# Shaping an antibody interface against a NifU domain

The target is a NifU N-terminal domain-containing protein from the Microgenomates group, part of a family associated with iron-sulfur cluster assembly. The site combines a largely hydrophobic helical face, neighbouring loops and an arginine.

Target sequence: MSDLYQAVLLDELKHPQHKQSLPDPDSVARAVNVSCGDDLTVYLKFSSDQTILDIGWQGNGCAIAQVTMSLLSAHIQGKRVKDVMALTQSDLENLIGIKQISLGRVKCLMLGLEAVQRAIQKTKK

Starting antibody Fv: VH: EVQLQQSGPELVKPGASVKMSCKASGYSFEFSSDHWVKQKPGQGLEWIGFIENYSDTPKYNEKFKGKATLTSDKSSSTAYMELSSLTSKDSAVYYCARDDGFTGLLPYWGQGTTLTVSS VL: DVLMTQTPLSLPVSLGDQASISCRSSQSLVDENGNNFLEWYLQKPGQSPKLLIYKASNRASGVPDRFSGSGSGTDFTLKISRVEAEDLGVYYCFQTGQYPFTFGGGTKLEIK

Every structure here is computed, and every binding outcome is inferred from those models rather than measured. Numbering runs sequentially along each chain. Each variant is built on the template, meaning the best design so far.

## The heavy-chain loops and target Arg105

The first variant pairs heavy Glu30Asp with heavy Ser33Asp. Glu30 grazes target Leu10, Leu13 and Ala63, while Ser33 hydrogen-bonds to target Arg105. Set against the template, this variant is a weaker predicted binder. It has no reliable modelled placement, so the cause is unclear, but adding an acid near an arginine is evidently no guarantee of a gain.

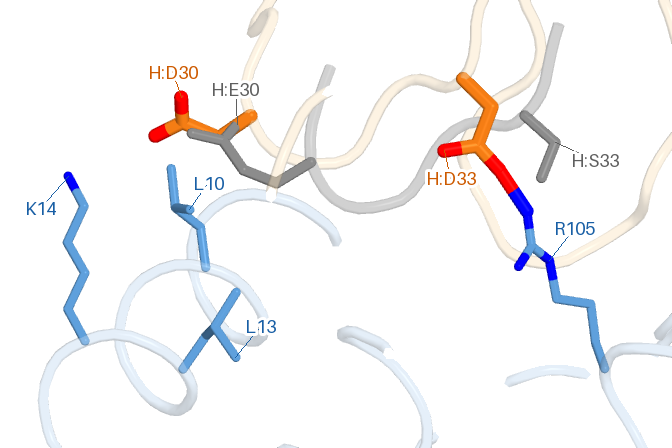
Heavy Glu30Asp and Ser33Asp, with old side chains gray, new ones orange, and target Leu10, Leu13, Lys14 and Arg105 blue. The close-ups each come from a single predicted structure, whose polar contacts are dashed; the description keeps to bonds found in a majority of the models.

Next come heavy Glu30Leu and Gly101Ser with light Phe37Ile and Tyr99Gly. Glu30 is peripheral, the Gly101 backbone hydrogen-bonds to target Arg105, Phe37 brushes target Ile101, and Tyr99 rests on target Gly104. Introduced together, these edits impair predicted binding. The model cannot settle on a complex, and no single edit can be blamed.

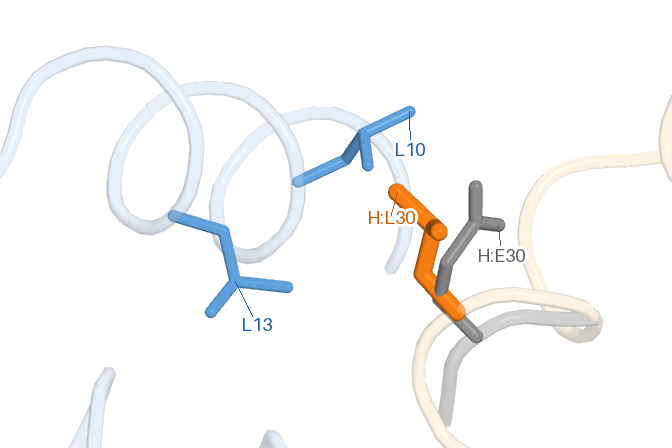
Heavy Glu30Leu beside target Leu10 and Leu13.

Heavy Glu52Ile, Tyr54Trp, Asp99Gln and Phe102Gln change both charge and shape. Glu52 and Asp99 form salt bridges with target Arg105, Tyr54 covers the patch around target Cys62, and Phe102 meets target Met1, Leu9, Ile64 and Ile98. Predicted binding goes down. The new contacts are uncertain, but losing charge pairing and a hydrophobic ring together is plausibly costly.

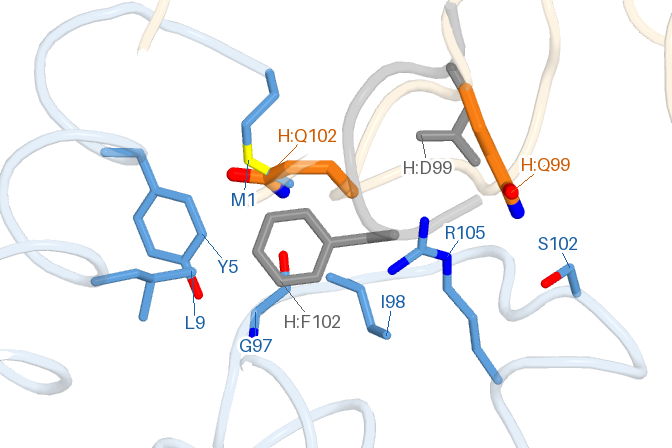
Heavy Phe102Gln and Asp99Gln, overlaid on the template's pose, near target Met1, Leu9, Ile98 and Arg105.

Heavy Ser33His and Tyr54Gly come with light Tyr54Phe and Tyr99Phe. The original heavy residues contact target Arg105 and the Cys62 patch, and the light tyrosines lie against target Gln100 and Gly104. With these edits in place, the target is expected to be engaged worse than by the template. No dependable arrangement emerges, though glycine would presumably leave a gap where the ring sits.

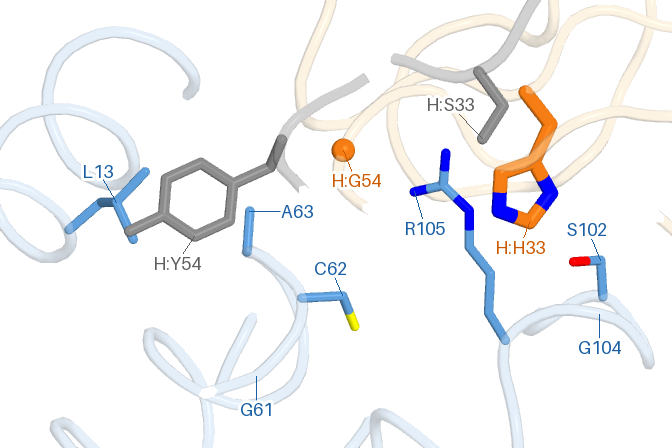
Heavy Tyr54Gly and Ser33His with target Leu13, Cys62, Ala63 and Arg105.

## The helical face and the Cys62 patch of the target

Heavy Ser28Gly and Tyr54Phe each remove a hydroxyl. Ser28 skims target Gln6 and Leu10, while Tyr54 spans target Leu13, Gly61, Cys62, Ala63 and Gln66. The prediction is a binder likely looser than the template. With its position unresolved, either the missing tyrosine hydroxyl or glycine's extra flexibility could be responsible.

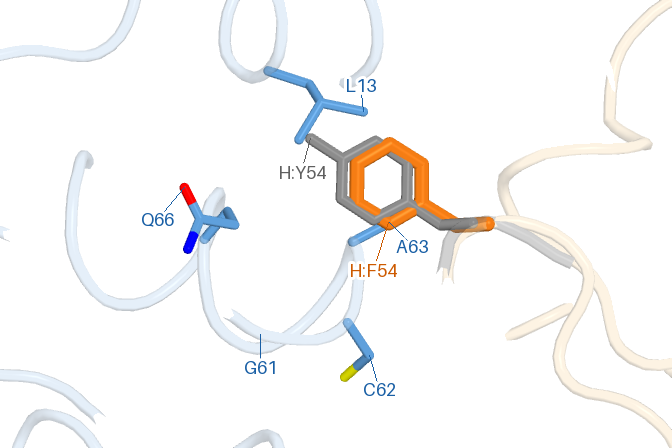
Heavy Tyr54Phe, overlaid on the template's pose, with target Leu13, Gly61, Cys62, Ala63 and Gln66.

Heavy Tyr54Gly and Gly101Tyr take a ring from the target's Cys62 patch and add one where the binder's backbone bonds to target Arg105. This variant is a weaker modelled binder than the template. Its contacts cannot be assigned, but a bulky residue may fit poorly in place of the CDR-H3 glycine.

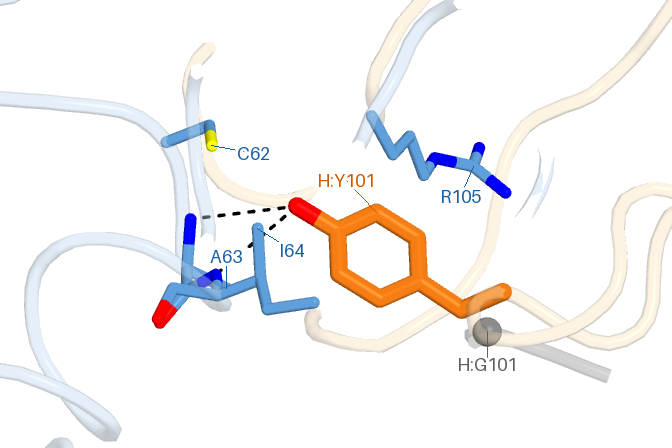
Heavy Gly101Tyr near target Cys62, Ala63, Ile64 and Arg105.

Heavy Ser28Ala accompanies heavy Phe31Lys. Ser28 is marginal, whereas Phe31 nestles among target Leu9, Leu10, Leu13, Ala63 and Val67, its backbone bonding to target Arg105. In this binder, the pair is predicted to impair binding. There is no trustworthy complex to inspect, but burying a charge among nonpolar side chains is usually expensive.

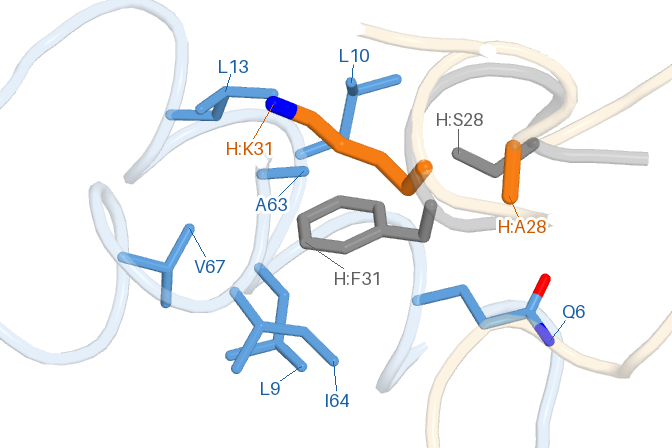
Heavy Phe31Lys and Ser28Ala, overlaid on the template's pose, facing target Gln6, Leu9, Leu10, Leu13 and Val67.

Heavy Tyr54Ser and Asp99Ser join light Lys55Phe and Gly97His. In that order, the old residues meet the target's Cys62 patch, Arg105, Gln100 and, faintly, Leu103. Computed binding falls. The geometry is undetermined, with the loss of the ring and the acid both plausible causes.

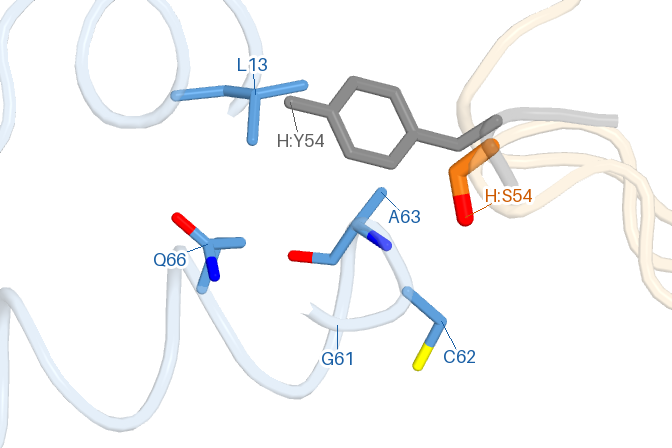
Heavy Tyr54Ser, overlaid on the template's pose, beside target Leu13, Cys62, Ala63 and Gln66.

## CDR-H1 and the light-chain rim

Heavy Phe31Tyr adds a hydroxyl to the ring among the target's helical leucines, and light Phe37Ile replaces a ring just reaching target Ile101. So edited, the antibody is predicted to engage the target worse than the template does. The model offers no clear placement, though the hydroxyl may be unwelcome in such nonpolar surroundings.

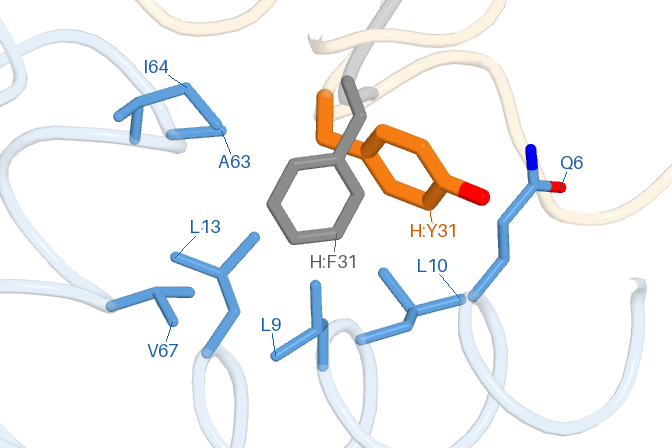
Heavy Phe31Tyr among target Leu9, Leu10, Leu13, Ala63 and Val67.

Heavy Phe31Asn and light Tyr99Asn put small amides in place of the rings against those leucines and target Gly104. The calculation points to a looser binder than the template. New contacts cannot be read, but asparagine is probably too polar for the leucine surface.

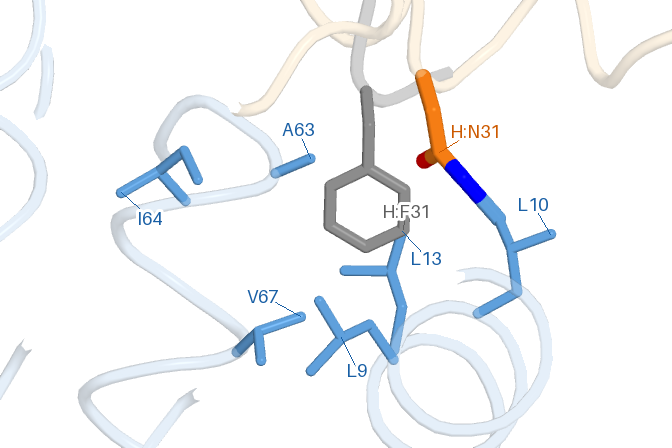
Heavy Phe31Asn with target Leu9, Leu10, Leu13, Ile64 and Val67.

Heavy Tyr54Val is paired with light Thr96Leu. Tyr54 covers the target's Cys62 patch, and Thr96 only grazes target Leu103. Set against the template, this variant is a weaker predicted binder. It also lacks a well-defined complex, and valine may be too short to cover the patch. The starting design remains the template.

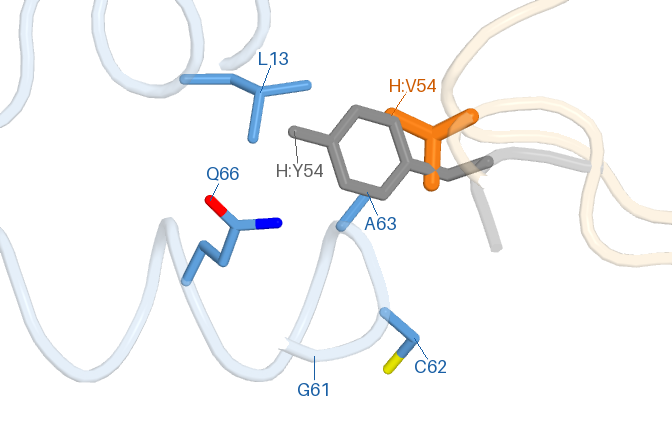
Heavy Tyr54Val near target Leu13, Gly61, Cys62, Ala63 and Gln66.

Heavy Gly104Asp and light Asn33Arg each introduce a charge. Gly104 brushes target Ser102, and Asn33 has no consistent partner on the target. Introduced into this binder, the edits improve predicted binding, and both are carried forward.

Heavy Asp104 lies against target Ser102, hydrogen-bonds to it and forms a salt bridge with target Arg105. Light Arg33 reaches the target's Gln89, hydrogen-bonds to its Ser90 and pairs with its Glu93. The backbone bond from heavy Phe31 to target Arg105 disappears. Complementary charges at underused positions probably outweigh that loss, although their shares cannot be separated.

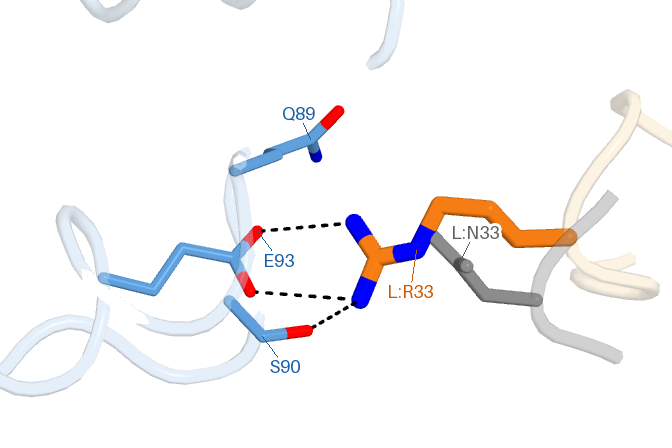
Light Asn33Arg with target Gln89, Ser90 and Glu93.

Heavy Phe31Leu and Asp34Thr both fall in CDR-H1. In the current template, Phe31 contacts target Leu9, Leu10, Ala63 and Val67, while Asp34 makes no lasting target contact. Predicted binding goes up by a large margin, and this variant becomes the template.

Heavy Leu31 settles against target Gln6, Leu9 and Leu10, and heavy Tyr27 loses its contact with target Gln6. Leucine may fit this helix better than phenylalanine while avoiding the polar groups of lysine, tyrosine and asparagine. Heavy Thr34 still has no steady partner but could affect the loop's shape. The contacts alone do not explain so large a gain.

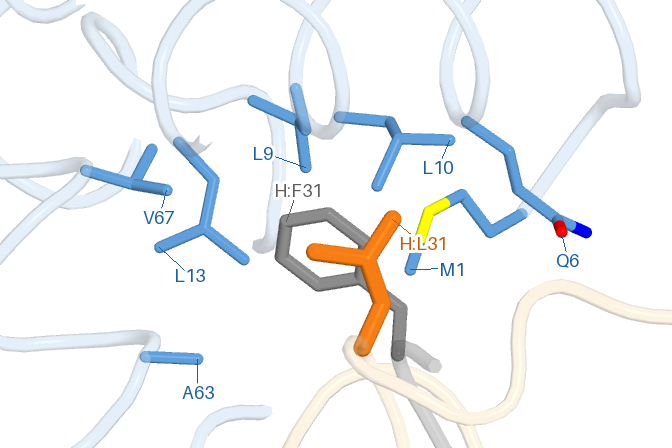
Heavy Phe31Leu beside target Gln6, Leu9, Leu10, Ala63 and Val67.

## Around target Ser102 and Leu103

Heavy Phe102Trp comes with light Phe37Trp, Gly97Met and Phe101Tyr. Heavy Phe102 now contacts target Ala63, Ile64, Ile98 and Ile101 and shares a backbone hydrogen bond with target Ser102. Light Phe37 rests on target Ser102 and Leu103, light Gly97 skims that leucine, and light Phe101 has no stable contact. With these edits in place, the target is predicted to be engaged better, and all four enter the template.

Heavy Trp102 keeps the backbone bond and touches target Leu9, Ala63, Ile64, Ile98 and Arg105. Light Trp37 keeps its predecessor's partners, light Met97 presses against target Leu103, and light Tyr101 just reaches target Ser102. The larger side chains probably fill spare room, with the credit belonging to the set.

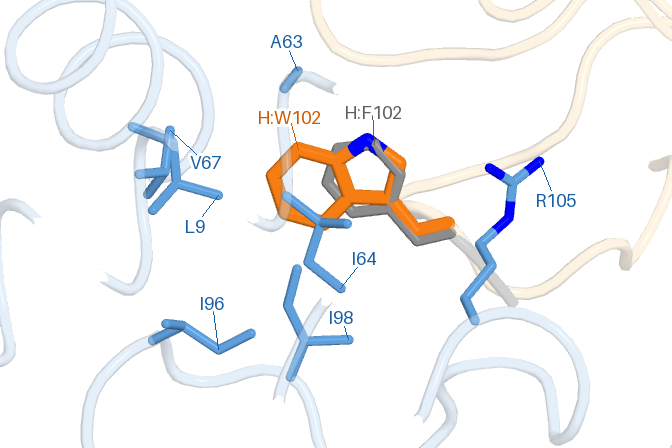
Heavy Phe102Trp among target Leu9, Ala63, Ile64, Ile98 and Arg105.

Heavy Glu52Asp and light Trp37Tyr keep an acid and an aromatic residue but shrink both. Glu52 leans on target Cys62, and Trp37 on target Ser102 and Leu103. The modelled result is a binder likely looser than the template, which stays unchanged. Heavy Asp52 scarcely reaches target Cys62, and light Tyr37 retains only target Leu103, suggesting that reach matters at one or both positions.

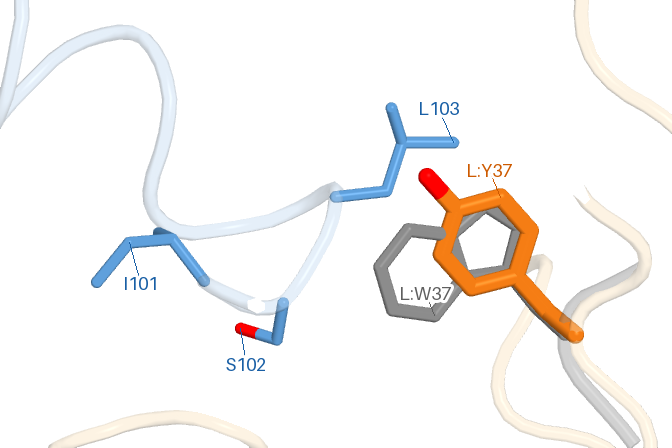
Light Trp37Tyr beside target Ile101, Ser102 and Leu103.

Heavy Asp104Ser joins light Asp31Glu, Arg33Leu and Tyr101Trp. Asp104 holds target Ser102 and Arg105, Asp31 touches target Leu103, Arg33 bonds to target Ser90 and Glu93, and Tyr101 grazes target Ser102. This variant is a weaker predicted binder than the template and is set aside.

Heavy Ser104 keeps a hydrogen bond to target Ser102 but loses the salt bridge. Light Glu31 still meets target Leu103, while light Leu33 and Trp101 make no steady contact. Heavy Trp102 slips from target Ala63 and Arg105, and light Lys55 from target Gln100. The lost charge pairs and packing likely outweigh new backbone bonds from heavy Gly101 and Trp102.

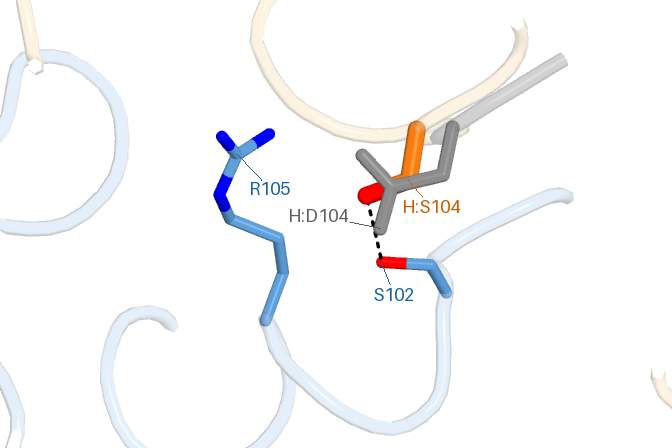
Heavy Asp104Ser with target Ser102 and Arg105.

Heavy Tyr54Phe, Thr57Ala and Asp104Gln come with light Tyr101Thr. Tyr54 covers target Leu13, Cys62 and Ala63, Thr57 brushes target Cys36, and Asp104 and Tyr101 sit by target Ser102 as before. Predicted binding goes down, so the template stands.

Heavy Phe54 trades target Cys62 for Gln66, heavy Ala57 stays marginal, and light Thr101 loses touch. Heavy Gln104 holds target Ser102 but cannot form a salt bridge with target Arg105, which also loses heavy Trp102 while gaining a backbone bond from heavy Gly101. Both neutral replacements for Asp104 thus suggest that its charge matters, though neither isolates it.

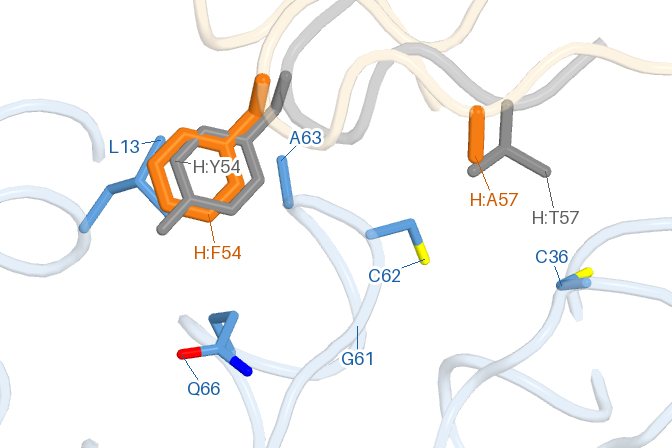
Heavy Tyr54Phe and Thr57Ala near target Leu13, Cys36, Cys62, Ala63 and Gln66.

## The whole interface

The best design carries heavy Phe31Leu, Asp34Thr, Phe102Trp and Gly104Asp with light Asn33Arg, Phe37Trp, Gly97Met and Phe101Tyr. It is predicted to bind far better than the start, and its interface is modelled with confidence.

Final sequence: VH: EVQLQQSGPELVKPGASVKMSCKASGYSFELSSTHWVKQKPGQGLEWIGFIENYSDTPKYNEKFKGKATLTSDKSSSTAYMELSSLTSKDSAVYYCARDDGWTDLLPYWGQGTTLTVSS VL: DVLMTQTPLSLPVSLGDQASISCRSSQSLVDERGNNWLEWYLQKPGQSPKLLIYKASNRASGVPDRFSGSGSGTDFTLKISRVEAEDLGVYYCFQTMQYPYTFGGGTKLEIK

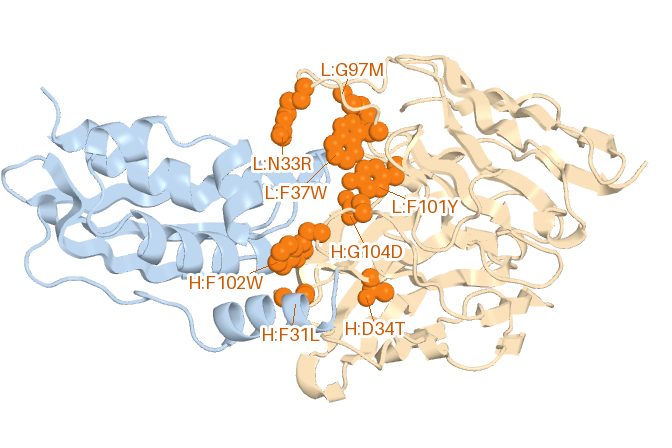
The final complex, with the target pale blue, the binder pale orange and side chains that differ from the start as orange spheres.

On the target's helical face, the predictions favor hydrophobic side chains: leucine at heavy 31, tryptophan at heavy 102 and the original tyrosine at heavy 54. Around target Arg105, they favor acids at heavy 99 and 104, with serine at heavy 33 as a hydrogen-bond partner. Target Leu103 suits tryptophan at light 37 and methionine at light 97. At the edges, light Arg33 pairs with target Glu93, and heavy Glu30 with target Lys14.

The predictions disfavor variants that put polar groups at heavy 31, replace heavy Tyr54 or Gly101, neutralize the acids around target Arg105, or shorten heavy Glu52 and light Trp37. Because every variant combines edits, these preferences are firmer for the combinations than for any single residue.